A nanobody against a PqqD family protein

The starting design was a nanobody that sat with its CDR3 along a strand of the target, a PqqD family protein from Eubacteriales, and reached onto the neighbouring helices. All structures here were computed, and every binding effect is a prediction, not a measurement.

Target sequence: MKISKEFMLREIAGEYIVVPTGKAVFQFMGLITLNEVGRFLWELLQSKEYSMDQLIQKICQSYEVEEAVAQSDVREFIDALKSRGILSDD

Starting nanobody: QVQLQESGGGLVQAGGSLRLSCTTSGFELSGARISWFRQAPGEEREFVGAIEWSDGSTDYADSVKGRFTISRDNAKNTFYLQMNSLKTEDTAVYYCARDDYSPYIRFLQVWGQGTQVTVSS

Folding the sequences together gives this model.
Amino acid sequence: MKISKEFMLREIAGEYIVVPTGKAVFQFMGLITLNEVGRFLWELLQSKEYSMDQLIQKICQSYEVEEAVAQSDVREFIDALKSRGILSDD
Amino acid sequence: QVQLQESGGGLVQAGGSLRLSCTTSGFELSGARISWFRQAPGEEREFVGAIEWSDGSTDYADSVKGRFTISRDNAKNTFYLQMNSLKTEDTAVYYCARDDYSPYIRFLQVWGQGTQVTVSS
Repeated sequence: MKISKEFMLREIAGEYIVVPTGKAVFQFMGLITLNEVGRFLWELLQSKEYSMDQLIQKICQSYEVEEAVAQSDVREFIDALKSRGILSDD
Repeated sequence: QVQLQESGGGLVQAGGSLRLSCTTSGFELSGARISWFRQAPGEEREFVGAIEWSDGSTDYADSVKGRFTISRDNAKNTFYLQMNSLKTEDTAVYYCARDDYSPYIRFLQVWGQGTQVTVSS
């Protein structure tokens, strides 16, 4: 799964903001913001394809978090992206 | 189509009260958070407060805490901002917005058109 390059990530005034471009502009009329962990996952998913297990592993290697908490939070994050058409699967 | 519409703005003297309404249509409220923001001319948009649909819990900016109360009426799909003890610095256009978030990410996807509140001294 990966995130389209039609979304641009910007840091503005200490916040991480997702700016839709191209056709995505017509699908997303609001503001999308990320915290630091969200930015980390977003940049990974824009760089290449990742599996759920790989994303969870990346989180546990980079942050102090229990694996069970990371599994739940990453799944909810990914489900939110999928439900809004931001993710693509192979 | 998802829509929010604010109403109830107007001119009020300092120390007075005003109740704003935010009427929603065209979206499911499960997991939703409705937030109030305000913007004075030449200023950045400021968070005022929010209410969670699921349990009715609220959150307020320090500048309005104790003076403003957010509530909901499930039967009317309507949210209210009760503003008491108004000050001239509360003068702004007030917006409600659907403010959905999950771990790590927040979707502030839908805005109303805004309603003007003017507090005279």

Numbering runs sequentially along each chain, not by an antibody scheme. The binder's Y104, R106 and L108 made backbone hydrogen bonds with the target's N35, T33 and L31. Binder Y104, I105 and F107 covered a largely hydrophobic surface around target I32, L34 and F77. Target R84 formed a salt bridge with binder D100 but also lay near the like-charged binder R98.

Trial 1 engineered S to K at position 30, in CDR1, and gave the target a predicted tighter partner. Neither residue touched the target steadily, so the contacts did not explain the gain. K30 was carried forward.

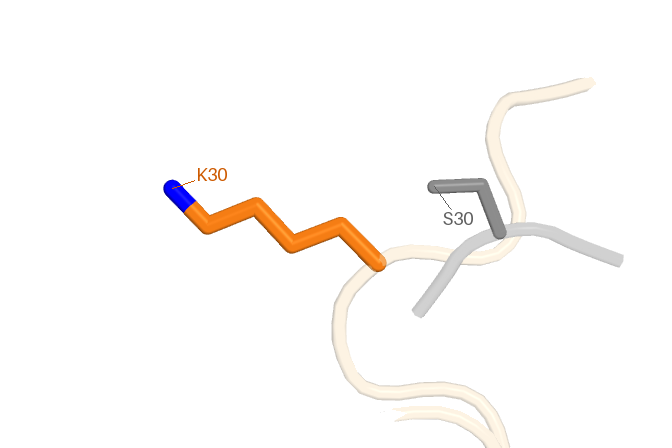
S to K at position 30, with the old side chain gray, the new one orange and no target residue (blue in other close-ups) near enough to draw. The close-ups each come from a single predicted structure, whose polar contacts are dashed; the text goes by what most predictions agree on, which may be fewer bonds.

The trial 2 mutant, Q to G at position 109, was predicted to bind less avidly than the best design so far. Glutamine had no steady contact, and glycine only grazed target G30. Extra loop flexibility may have been the cost, and Q109 stayed.

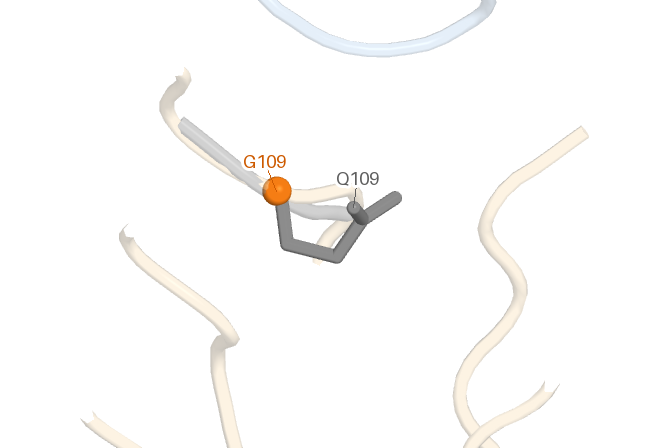
Q to G at position 109, with no target residue near enough to draw.

For trial 3, Y to F at position 104, expected binding was on par with the best design so far. The ring lost target V74 but kept N35, V37, G38, L41, D73 and F77, suggesting that the hydroxyl mattered little. Tyrosine was retained.

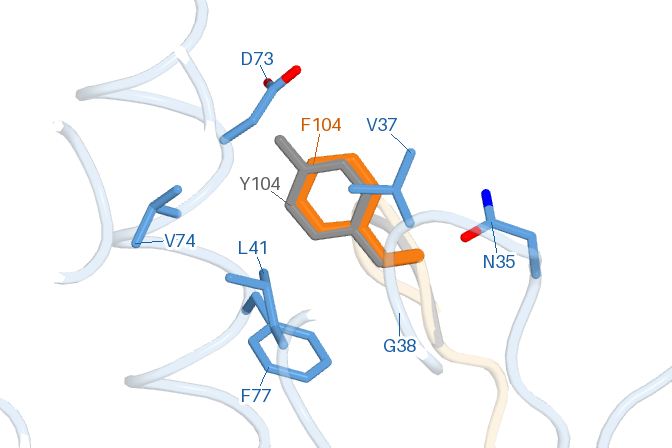
Y to F at position 104, among target N35, V37, L41, D73 and F77.

With L to D at position 108 in trial 4, predicted binding deteriorated sharply. Leucine had lain against target L31, whereas the variant could not be placed reliably. A carboxylate probably suited that nonpolar neighbour poorly.

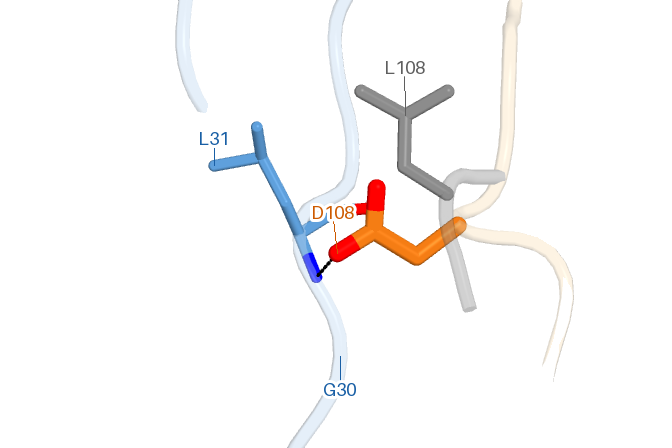
L to D at position 108, beside target G30 and L31.

Trial 5, S to N at position 102, made the nanobody a looser partner in the prediction. Serine had only brushed target E76 and A80, and the variant's placement was uncertain, leaving the cause unclear.

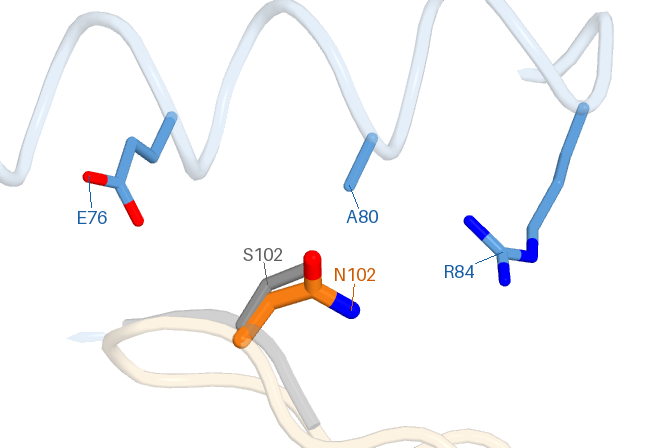
S to N at position 102, near target E76, A80 and R84.

The trial 6 mutant, I to T at position 105, was expected to bind less avidly. Isoleucine had touched target I32, L34 and F77. Threonine kept only F77 and added a hydrogen bond to the target's T33 backbone, apparently too little to repay the lost hydrophobic packing.

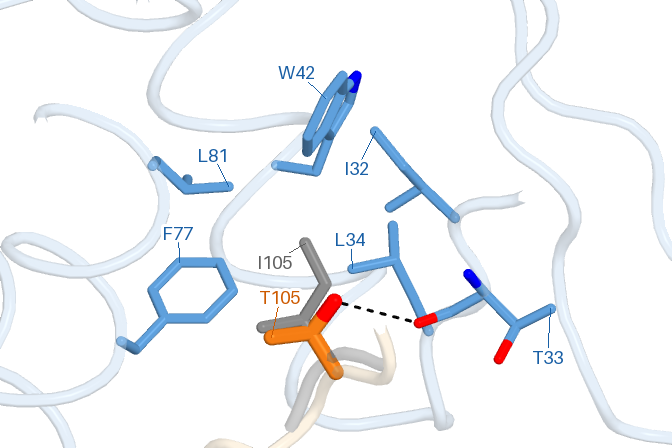
I to T at position 105, among target I32, T33, L34 and F77.

For trial 7, Y to H at position 104, expected binding was far weaker. Tyrosine had nestled among target V37, L41 and F77, but the variant found no convincing position. The smaller, more polar ring was probably a poor match for that pocket.

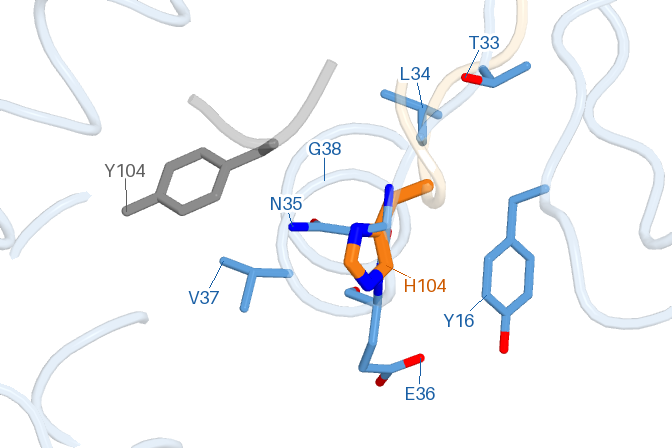
Y to H at position 104, overlaid on the earlier pose near target L34, N35 and V37.

With L to F at position 108 in trial 8, predicted binding improved. The ring kept the backbone bond and packing with target L31 and also reached T33. Binder F37 now met target L31, and binder F107 gained target A80 and L81. Broader packing plausibly explained the gain, and F108 was carried forward.

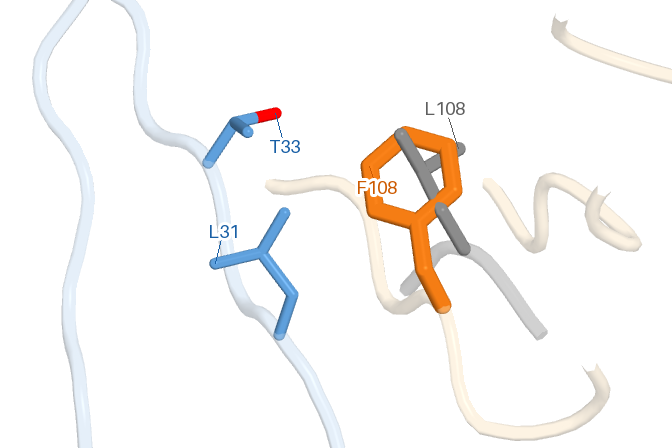
L to F at position 108, beside target L31 and T33.

Trial 9 combined R to T at position 33, S to G at position 102 and F back to L at position 108, yielding a predicted tighter partner. Binder position 33 had no steady contact either way, G102 only skimmed target E76, and L108 gave up target T33. Elsewhere, binder Q1, V2 and E28 gained contacts with target S83, R84 and D79, respectively. That wider footprint may have helped, though no single mutation could be credited. All three were kept.

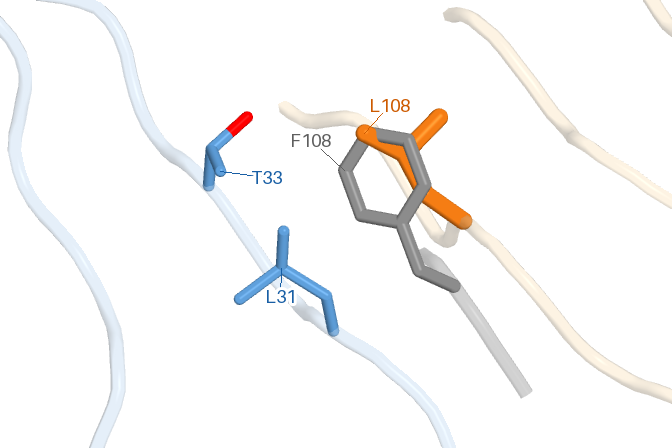
F to L at position 108, beside target L31 and T33.

The trial 10 mutant, I to V at position 105, was predicted to bind much like the best design so far. Valine lost target I32 but held L34 and F77. Since the similarly shaped threonine had fared worse, nonpolar character seemed to be what counted. I105 stayed.

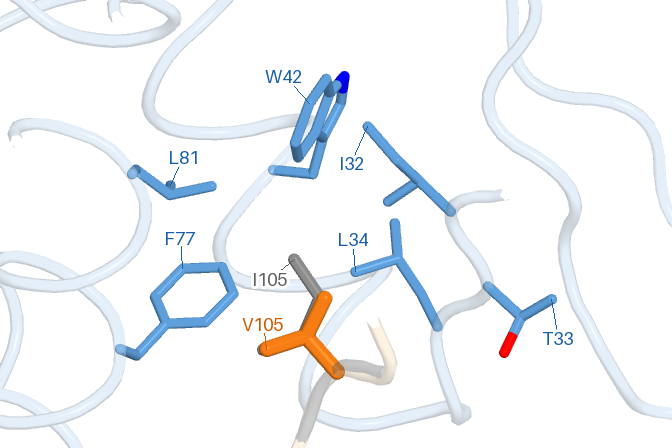
I to V at position 105, among target I32, L34 and F77.

For trial 11, Y to L at position 104, expected binding was about level with the best design so far. Leucine kept the backbone bond to target N35 and packing on V37, D73 and F77, while losing G38, L41 and V74. An aromatic ring thus appeared optional, although Y104 was retained.

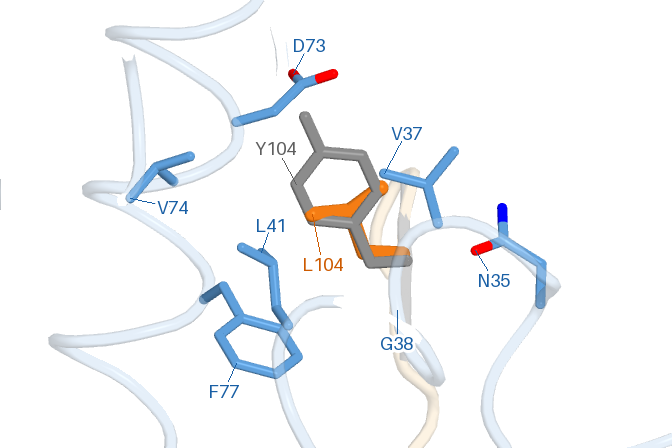
Y to L at position 104, among target N35, V37, D73 and F77.

With F to I at position 107 in trial 12, predicted binding deteriorated. Isoleucine still touched target I32 and R84 but lost A80, and binder D100 lost its salt bridge to R84. The larger ring may have helped span strand and helix while holding that arginine in place.

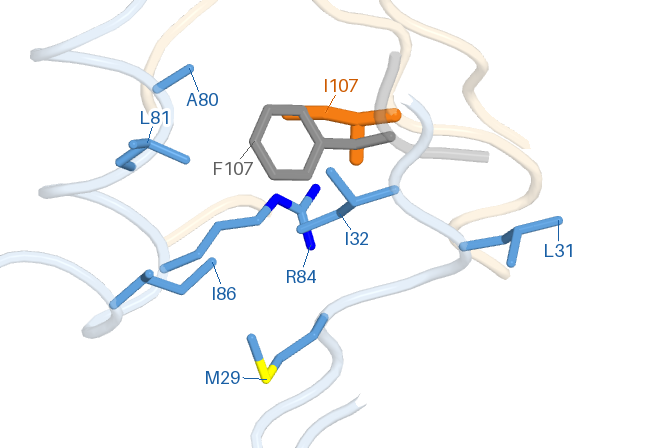
F to I at position 107, among target I32, A80 and R84.

Trial 13, I to E at position 105, produced a far looser partner in the model. Glutamate kept target F77 but lost I32 and L34, and binder E28 lost contacts with target D79, A80 and S83. Putting a charge against this hydrophobic patch was the likely penalty.

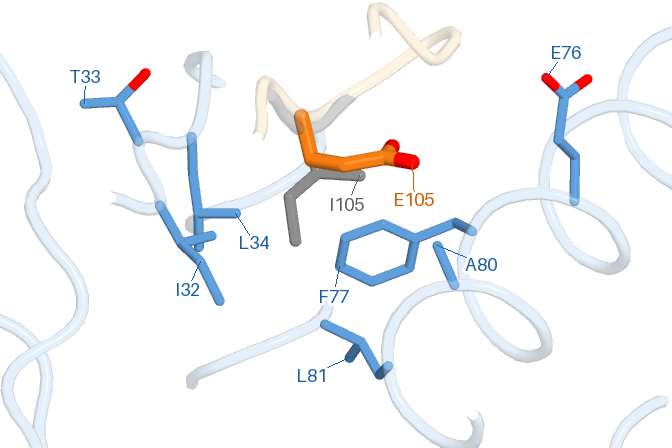
I to E at position 105, among target I32, L34, E76 and F77.

The trial 14 mutant, with E to S at position 28, G to R at position 102 and F to D at position 107, was predicted to bind far less avidly. No dependable pose emerged. Binder E28 had formed a salt bridge with target R84, G102 had made little contact, and F107 had covered target I32, A80 and R84. Trading that ring for a charge was a plausible cause, but was not tested alone.

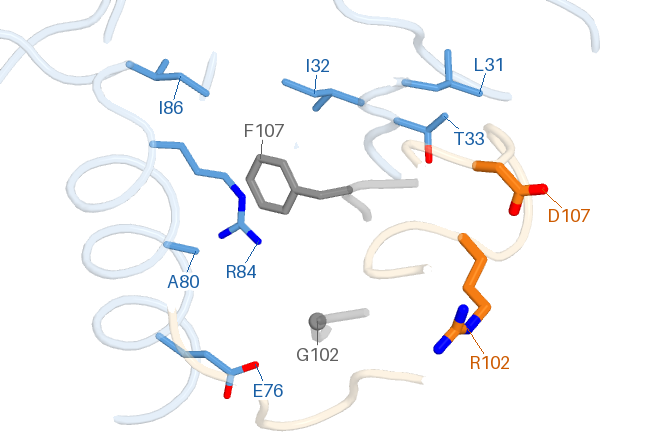
F to D at position 107 and G to R at position 102, overlaid on the earlier pose near target I32, E76 and R84.

For trial 15, with R to D at position 98, I to S at position 105 and Q to S at position 109, expected binding was far weaker. D98 replaced a like-charge encounter with a salt bridge to target R84, and position 109 still just grazed target G30. S105, however, lost target I32 and L34, which may have outweighed the better charge pairing.

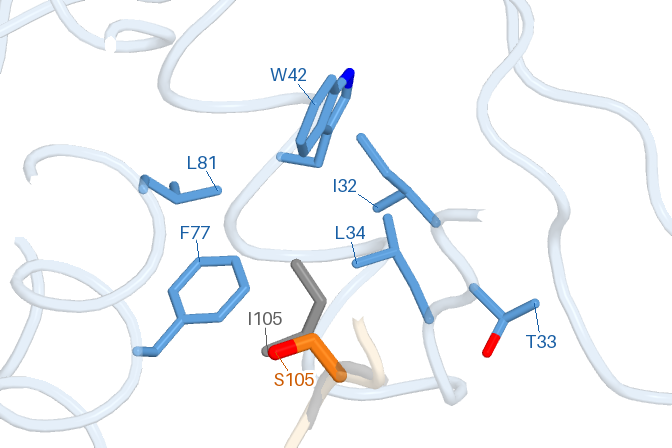
I to S at position 105, among target I32, L34 and F77.

With L to W at position 29, Y to F at position 104 and R to N at position 106 in trial 16, predicted binding declined. F104 preserved tyrosine's contacts, and N106 added a hydrogen bond to target T33. W29 lost target E76, while binder E28 lost contacts with target D79, A80 and S83. F104 had been neutral earlier, so suspicion fell on the other two mutations.

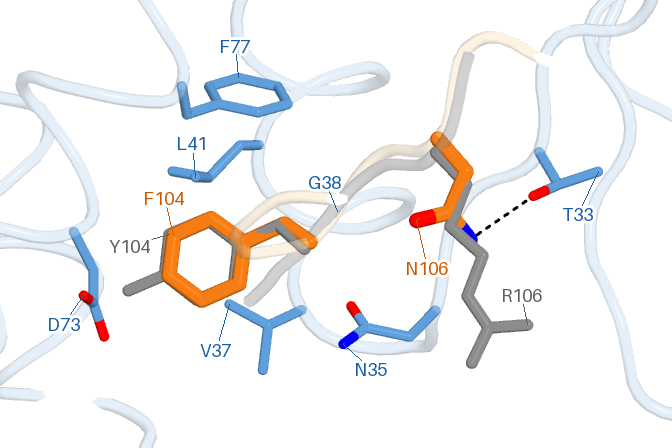
Y to F at position 104 and R to N at position 106, near target T33, N35 and F77.

Trial 17 introduced P to Q at position 103, R to W at position 106 and F to S at position 107, giving a predicted partner that was much looser. The original residues had engaged the target at N35 and D73, at T33, and at I32, A80 and R84, respectively. The variant had no trustworthy placement, and the three effects could not be separated.

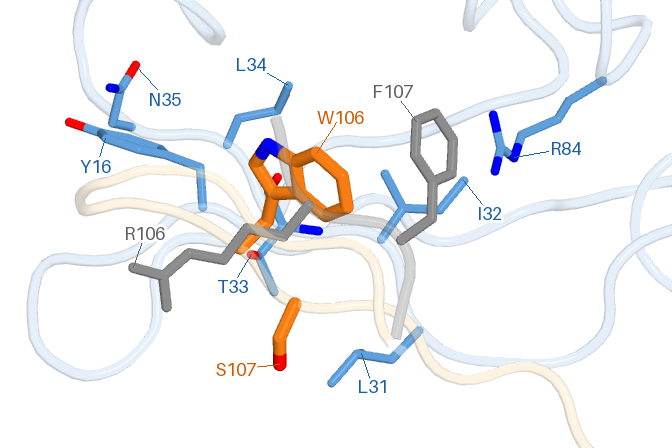
R to W at position 106 and F to S at position 107, overlaid on the earlier pose near target I32, T33 and R84.

The trial 18 mutant, with E to Y at position 28, K to H at position 30 and I to Y at position 105, was expected to bind far less avidly. Y28 lost glutamate's hold on the target helix. K30 had by now acquired a salt bridge to target E76 and a hydrogen bond to S72, and histidine made neither. Y105 left target I32 and L34 for E76 and A80, keeping F77. Lost charge pairs and excess bulk could both have contributed.

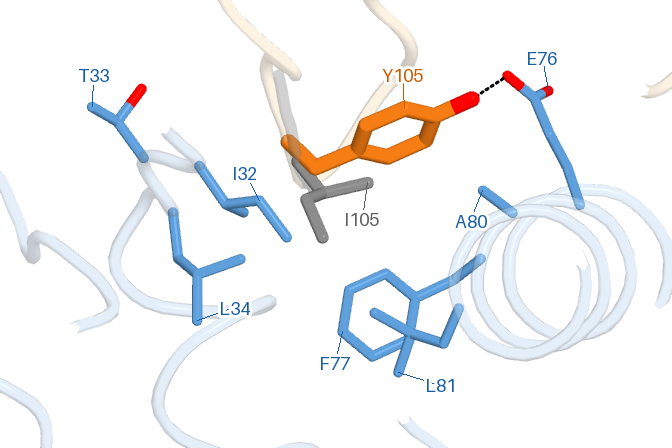
I to Y at position 105, among target I32, L34, E76, F77 and A80.

For trial 19, with E to T at position 28, D to S at position 55 and L to Y at position 108, expected binding was weaker. Position 55 made no steady contact, and Y108 reached target T33 as phenylalanine had. T28 lacked glutamate's salt bridge to target R84 and hydrogen bond to S83, a likely but unisolated cause.

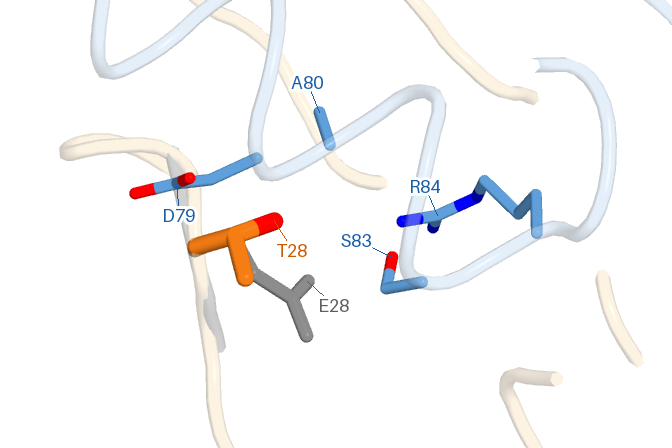
E to T at position 28, near target D79, A80, S83 and R84.

The best design overall came from trial 9 and differed from the start by S to K at position 30, R to T at position 33 and S to G at position 102. It was predicted to bind far better than the start, with moderate confidence in its modelled interface.

Final nanobody: QVQLQESGGGLVQAGGSLRLSCTTSGFELKGATISWFRQAPGEEREFVGAIEWSDGSTDYADSVKGRFTISRDNAKNTFYLQMNSLKTEDTAVYYCARDDYGPYIRFLQVWGQGTQVTVSS

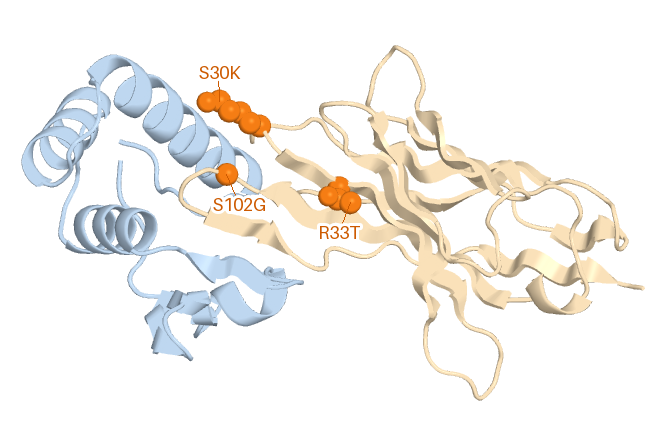
The final complex, with the target pale blue, the binder pale orange and side chains that differ from the start as orange spheres.

The predictions favored a CDR3 whose backbone at positions 104, 106 and 108 paired with target N35, T33 and L31, supported by hydrophobic side chains. Binder position 104 accepted tyrosine, phenylalanine or leucine, and 105 did best with isoleucine or valine against target L34 and F77. Position 107 preferred phenylalanine to isoleucine, while 108 took leucine or phenylalanine, with the ring ahead when compared alone. At the rim, the favored design paired binder E28 and D100 with target R84 and binder K30 with target E76, and had a small residue at 102 and glutamine at 109. The predictions argued against asparagine at 102, threonine at 105 and glycine at 109, and most strongly against histidine at 104 or an acidic side chain at 105 or 108.